Editing a minibinder against SsgA

The target was the Streptomyces sporulation and cell division protein SsgA: MTCRTLVRLVQDQEYPQATTDLRYDSAEPFSVGLEFNVGSDRSVEWTFGRELLVSGLRRLSGFGDVQIWPSRIRGAELVFISLHSGDSTDLVAAPAIVIKAFLERTLAVVPLGEETRYLDMQSATARLLNET

The starting minibinder was: MSISKKKIEKAKKKILEEIDKFEKSNNGGEEAKEFKKAFKDFLKGKISREEVEEAATDFLQKFARKYGKHSTKPHKDAMEIIKLFFALLNLLK

Backbone model:
């Protein structure tokens, strides 16, 4: 499942738009994918927990490389995503309504707390027991 | 009928081996160390099934929050460990 949207990159008082893909695969039910600058040679892809994005809609969330928090600026409801990698940090602002709609679609496919039901258990059992 | 006790013990060892490989192969294996401790505690009966399931979920989410840019392999390796873990839990029913 892929949802394409425009987000704002926060860069030295400039907020250029970037084409961004939000991805969810029920075979990896705990994770969401985020790819910035889709279609350019500077495209950047991140994978992180779906629950982090859910929590980030309500309050500052995340430890380590990814932080997500809600904000209201001039009446606009936004979700900020901070992505730290080595010496660089990318800061992205996305419309909260887009993030909410994406998450609602993922939750309709795989509800929170039911993610393990969507794992390929037959194949995993064979691998665990060395049965291929 | 049921899976033999010998096969279940082998499965437990395989999961521990995969966690150890993940720690050696991936920067930021600290999340794997926390899950490994919880898994061992569960096998000793020190924590409940529900508690170790939460630790497994936390491992995957904490790792995903720490690592990701141009590479999906560390996330796939972490997911594999979690899939094997839940397969084991199904065998222990």
């Amino acid at each position: 499942m892929t949802c394409r949207t425009l987000v704002r990159l926060v860069q030295d008082q400039e907020y250029p738009q970037a084409t961004t893909d939000l991805r969810y695969d029920s075979a990896e039910p705990f994770s969401v994918g985020l790819e910035f600058n889709v279609g350019s040679d500077r495209s950047v892809e991140w994978t992180f927990g779906r629950e982090l994005l859910v929590s980030g809609l309500r309050r500052l969330s995340g430890f380590g490389d990814v932080q997500i928090w809600p904000s209201r600026i001039r009446g606009a409801e936004l979700v900020f995503i901070s992505l730290h990698s080595g010496d660089s940090t990318d800061l992205v602002a996305a419309p909260a309504i887009v993030i909410k709609a994406f998450l609602e679609r993922t939750l309709a496919v795989v509800p929170l707390g039911e993610e393990t039901r969507y794992l390929d258990m037959q194949s995993a059992t064979a691998r665990l027991l060395n049965e291929t | 009928m049921s899976i033999s006790k010998k096969k279940i013990e082998k499965a437990k060892k395989k999961i521990l081996e995969e966690i150890d490989k993940f720690e050696k192969s991936n920067n930021g294996g600290e999340e794997a160390k926390e899950f490994k401790k919880a898994f061992k505690d569960f096998l000793k009966g020190k924590i409940s099934r529900e508690e170790v399931e939460e630790a497994a979920t936390d491992f995957l989410q904490k790792f995903a929050r720490k690592y990701g840019k141009h590479s999906t392999k560390p996330h796939k390796d972490a997911m594999e460990i979690i899939k094997l873990f839940f397969a084991l839990l199904n065998l222990l029913k």

Every structure and binding outcome here was computed rather than measured.

1. Leucine 88 to isoleucine, applied to this binder, yielded a looser predicted binder of SsgA. Leu88, in the binder's fourth helix, had only grazed the target's Leu128. The mutant could not be placed on the target with confidence, so its contacts offered no explanation, and the starting design remained the current lead.

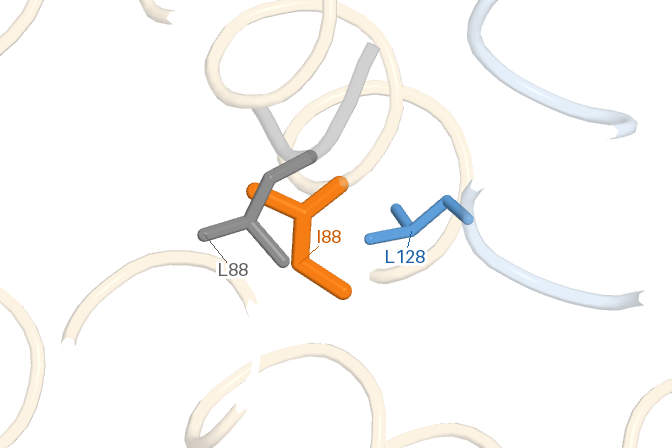
Leucine 88 to isoleucine beside target Leu128, with the old side chain gray, the new one orange and the target residue blue. These views use one predicted model apiece and draw its polar contacts as dashes; some don't hold up in repeat predictions, and the text doesn't count them.

2. A mutant combining threonine 57 to isoleucine, lysine 83 to phenylalanine and phenylalanine 86 to tryptophan was set against the current lead, and its predicted binding was inferior. Thr57, in the third helix, had rested on target Phe30. In the fourth, Lys83 had met target Leu119, and Phe86 target Thr116, Leu119 and Met121. The larger rings may have crowded that patch, but no reliable complex emerged, and no edit could be singled out.

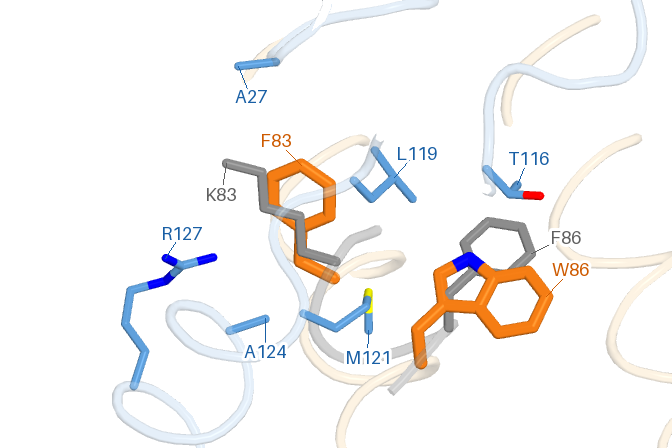
Lysine 83 to phenylalanine and phenylalanine 86 to tryptophan, near target Thr116, Leu119 and Met121.

3. Relative to the current lead, alanine 11 to glutamine made the modelled interaction weaker. Ala11, in the first helix, had set its methyl group against target Leu128. A longer, polar side chain plausibly suited that hydrophobic spot less well, though the mutant's placement was uncertain.

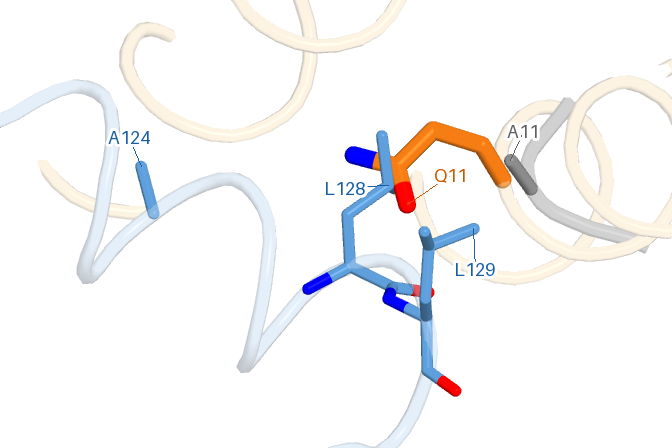
Alanine 11 to glutamine, overlaid on the earlier design's pose, near target Ala124, Leu128 and Leu129.

4. Due to the edit of leucine 60 to methionine, the predicted interaction was greatly reinforced. Both side chains lay against target Phe30 from the third helix. Elsewhere, binder Ala64 gained a backbone hydrogen bond with target Leu52, and binder Lys69 and His75 reached target Asp65 and Ser31, while Gln61 let go of target Glu51. Flexible, unbranched methionine may have let this region settle more snugly. This mutant became the current lead.

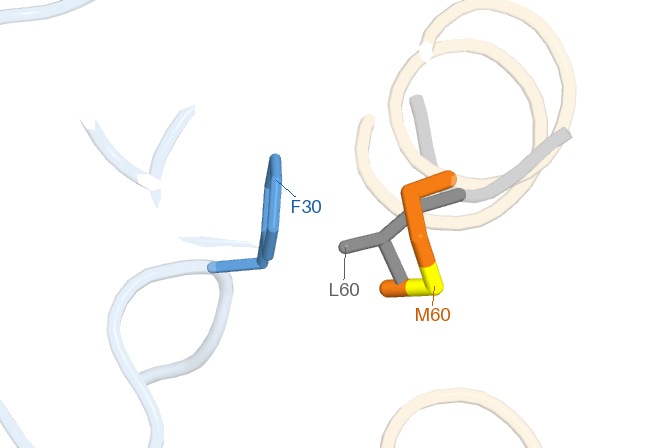
Leucine 60 to methionine beside target Phe30, with the old binder overlaid on the new pose.

5. Histidine 75 to phenylalanine yielded a far tighter binder in the predictions. His75, in the fourth helix, had touched target Ser31, Thr47 and Phe48 and hydrogen-bonded to the Gly49 backbone. Phenylalanine gave up that bond but covered all of these residues, suggesting that the site rewarded nonpolar bulk over hydrogen bonding. The edit was carried forward alongside Met60.

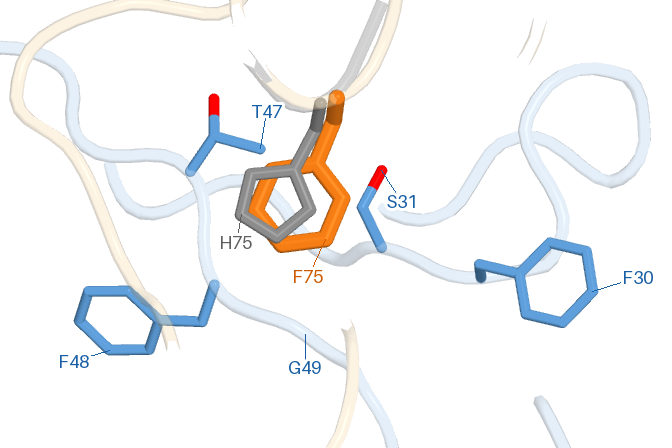
Histidine 75 to phenylalanine among target Phe30, Ser31, Thr47, Phe48 and Gly49.

6. The lysine 66 to asparagine mutant was compared with the current lead, and its computed binding was inferior. Lys66, at the end of the third helix, had both leaned on target Phe63 and shared a backbone hydrogen bond with it. Asparagine kept the packing without the bond, perhaps reflecting an unfavorable backbone shift in this particular design.

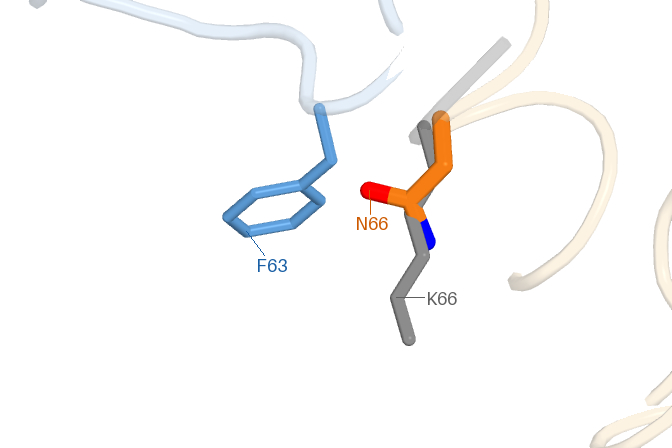
Lysine 66 to asparagine beside target Phe63.

7. Together, lysine 66 to arginine, tyrosine 67 to phenylalanine and phenylalanine 75 to methionine made the predicted interaction neither clearly stronger nor weaker. Arg66 lost the backbone bond to target Phe63, while Phe67, in the binder's strand, kept its own to target Gly49. Met75 lay on target Phe30 and Ser31, and binder His70 gained a hydrogen bond to the target's Glu45 backbone. Gains and losses may have cancelled, and the current lead stayed.

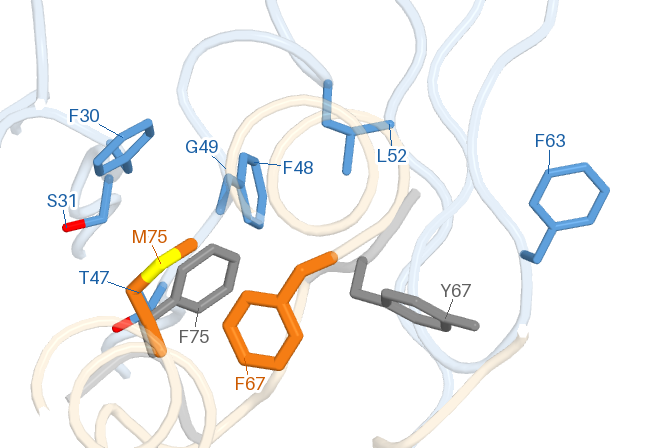
Phenylalanine 75 to methionine and tyrosine 67 to phenylalanine, near target Phe30, Ser31, Thr47, Gly49 and Phe63.

8. With lysine 66 to glutamine, the modelled interaction was undermined. Glutamine still touched target Phe63 but lacked the backbone bond, and binder Phe75 slid from target Thr47, Phe48 and Gly49 toward Phe30. The cost may therefore have extended beyond the edited position.

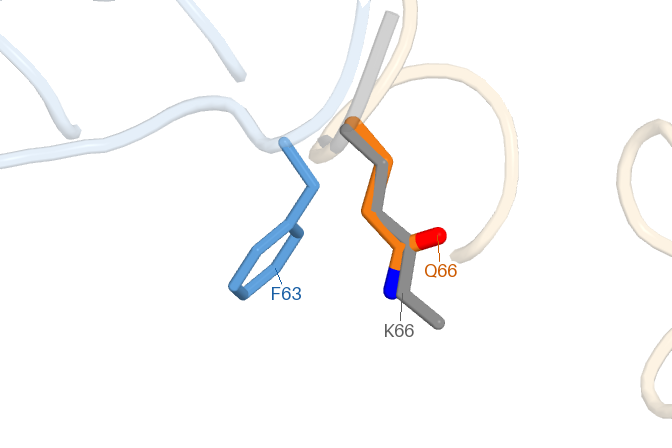
Lysine 66 to glutamine beside target Phe63.

9. Isoleucine 15 to valine, glutamate 80 to alanine and leucine 84 to phenylalanine yielded a far looser predicted binder. In the first helix, the shorter Val15 scarcely reached target Leu128. In the fourth, Ala80 lost glutamate's packing and salt bridge with target Arg127, whereas Phe84 retained leucine's contacts with Arg127 and Leu128. The two shortened side chains seemed the likelier causes, although neither was tested alone.

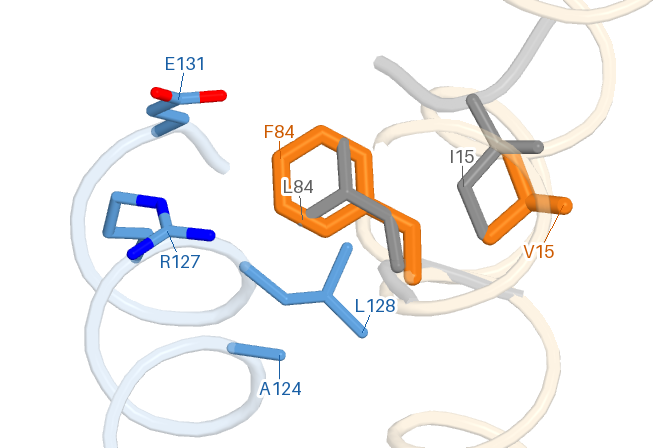
Leucine 84 to phenylalanine and isoleucine 15 to valine, near target Arg127 and Leu128.

10. The serine 71 to alanine mutant was set against the current lead, and its expected binding was inferior. Ser71, in a binder loop, had brushed target Glu45 and Thr47, and alanine brushed only Thr47. Such faint contacts did not explain the result, though the hydroxyl may have helped shape the loop.

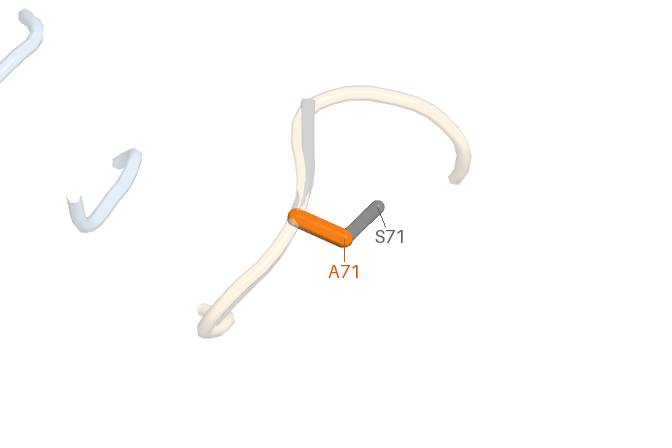
Serine 71 to alanine, with no target residue near enough to be drawn.

11. Relative to the current lead, phenylalanine 75 to threonine made the computed interaction much weaker. Where the ring had covered target Ser31, Thr47, Phe48 and Gly49, threonine merely skimmed Ser31. Binder Ala64 also lost its backbone bond to target Leu52, and Lys69 its salt bridge to target Asp65. A small, polar residue apparently could not fill the space that phenylalanine or methionine had occupied.

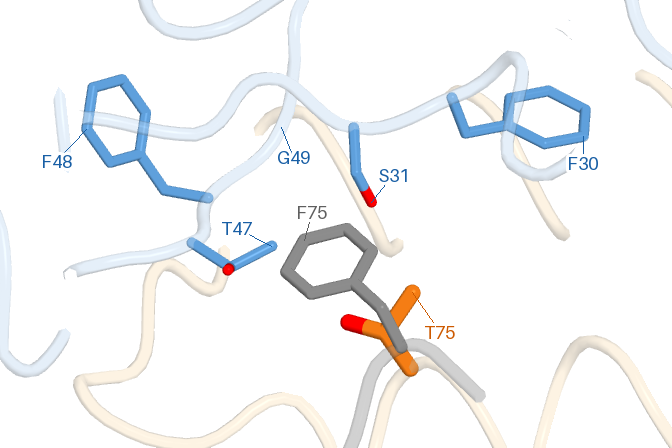
Phenylalanine 75 to threonine among target Ser31, Thr47, Phe48 and Gly49.

12. Due to lysine 66 to tryptophan, lysine 76 to histidine and glutamate 80 to tryptophan, the predicted interaction was severely undermined. Trp66 made only glancing contacts around target Phe63, without the backbone bond. In the fourth helix, His76 replaced a salt bridge to target Glu28 with a hydrogen bond, and Trp80 spread over target Ser123, Ala124 and Arg127 but could form no salt bridge. Added bulk seemed a poor substitute for paired charges, though the edits' effects were not separable.

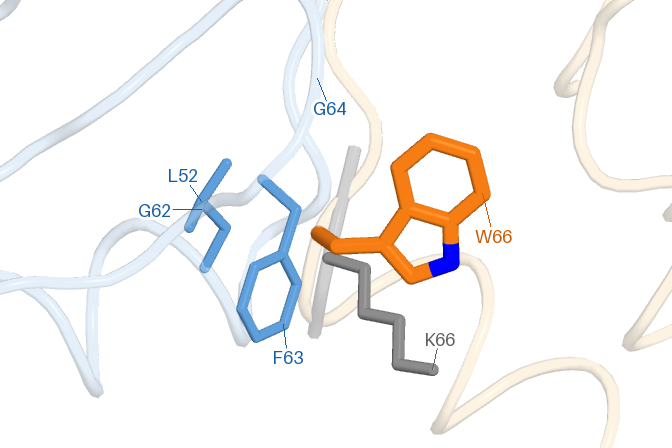
Lysine 66 to tryptophan near target Leu52, Gly62, Phe63 and Gly64.

13. Lysine 66 to asparagine, histidine 70 to proline and leucine 84 to phenylalanine, applied together, yielded a tighter predicted binder. This time Asn66 kept the backbone bond with target Phe63. Pro70, in the loop, retained histidine's contact with target Trp46 but not Val44, and neighboring Ser71 gained a backbone hydrogen bond to target Thr47. Phe84 stayed on target Arg127 and Leu128. Proline may have stiffened the loop helpfully, but it was never isolated. All three edits entered the current lead, including one that had hurt by itself.

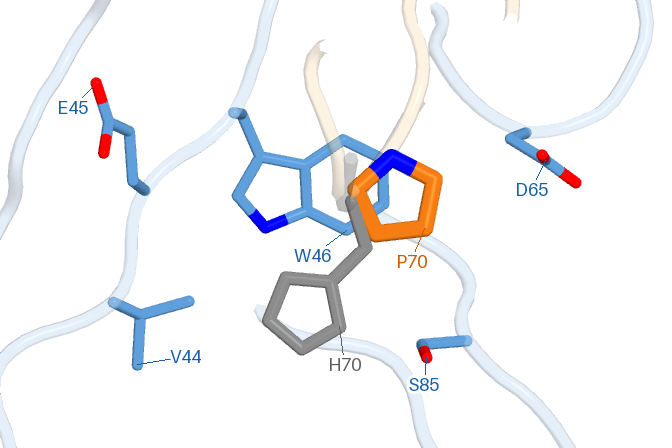
Histidine 70 to proline near target Val44, Glu45 and Trp46.

14. A mutant with lysine 7 to alanine, asparagine 66 to arginine and lysine 83 to leucine was weighed against the current lead, and its modelled binding was far inferior. Ala7, in the first helix, gave up a faint contact with target Leu129, and Arg66 lost the backbone bond to target Phe63. Leu83 stayed on target Leu119 and removed a positive charge near Arg127, but could not reproduce lysine's hydrogen bond to the Asp120 backbone. The lost bonds may jointly have outweighed any relief from repulsion.

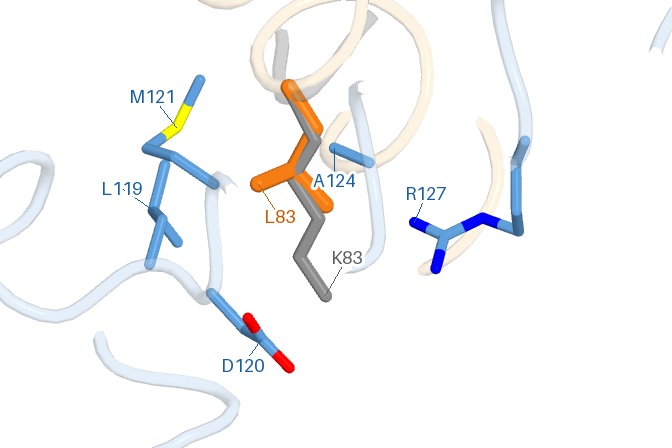
Lysine 83 to leucine near target Leu119, Asp120, Ala124 and Arg127.

15. Relative to the current lead, methionine 60 to valine, proline 70 to serine and isoleucine 82 to alanine made the predicted interaction much weaker. Val60 still touched target Phe30, and Ser70 kept target Trp46 while bonding to Thr47 in place of binder Ser71. Ala82, in the fourth helix, lost a marginal contact with target Leu119, and binder Met79 and Lys83 lost their links to Leu119 and Asp120, respectively. Thinner packing and a looser loop were both possible causes.

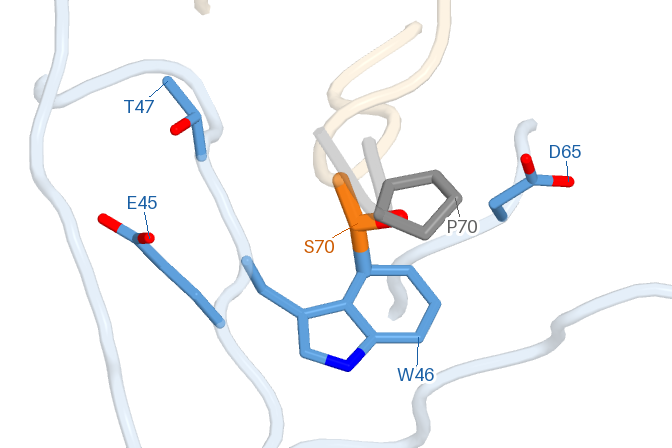
Proline 70 to serine near target Trp46 and Thr47.

16. With arginine 65 to lysine, the computed interaction was undermined. Arg65, in the third helix, had lain against target Glu51 in a salt bridge. Lysine instead sat near the like-charged target Arg59, and the backbone bonds to target Leu52 and Phe63 disappeared. Positive charge alone seemed insufficient without arginine's reach and broad guanidinium group.

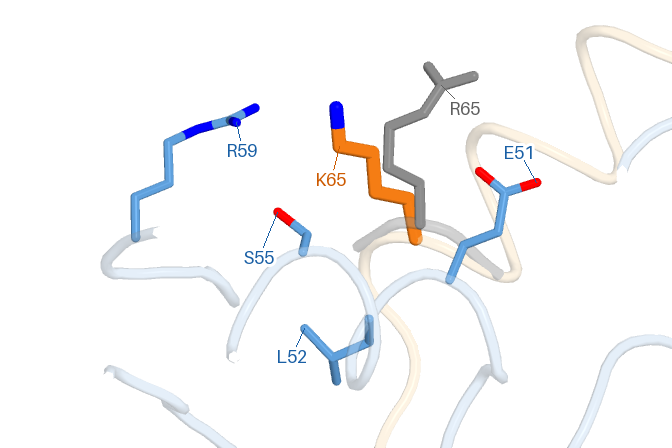
Arginine 65 to lysine near target Glu51, Leu52 and Arg59.

The best design overall was mutant 13, which carried Met60, Asn66, Pro70, Phe75 and Phe84. It was predicted to bind far better than the start, with a confidently modelled interface.

Its sequence was: MSISKKKIEKAKKKILEEIDKFEKSNNGGEEAKEFKKAFKDFLKGKISREEVEEAATDFMQKFARNYGKPSTKPFKDAMEIIKFFFALLNLLK

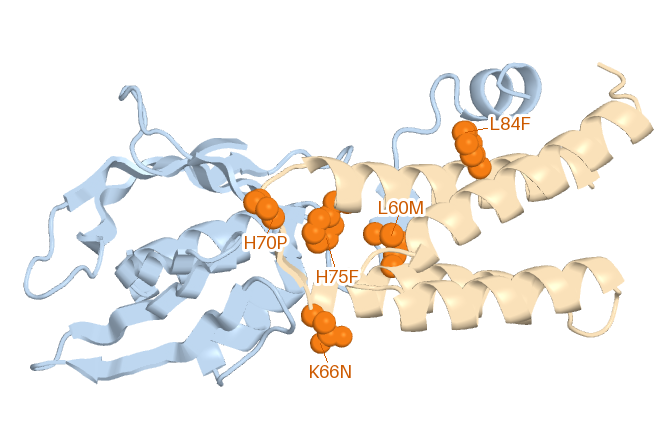
The final complex, with the target pale blue, the binder pale orange and the side chains that differ from the start as orange spheres.

The predictions most clearly favored sizeable nonpolar side chains at two binder positions: methionine at 60, against target Phe30, and phenylalanine at 75, over target Ser31 and Thr47 to Gly49. Between them, they favored a segment from 64 to 71 whose backbone bonded to target Leu52, Phe63, Gly49 and Thr47, with arginine at 65 for target Glu51 and serine at 71. Asn66, Pro70 and Phe84 were favored only as a set.

The preferred design also surrounded target Leu128 with nonpolar Ala11, Ile15 and Phe84. It paired binder Lys69, Lys76 and Glu80 with target Asp65, Glu28 and Arg127, and kept Lys83 for the target's Asp120 backbone. The predictions disfavored glutamine at 11, lysine at 65, alanine at 71, threonine at 75, isoleucine at 88, and asparagine or glutamine as a lone edit at 66, along with combinations that trimmed hydrophobic packing or sacrificed salt bridges.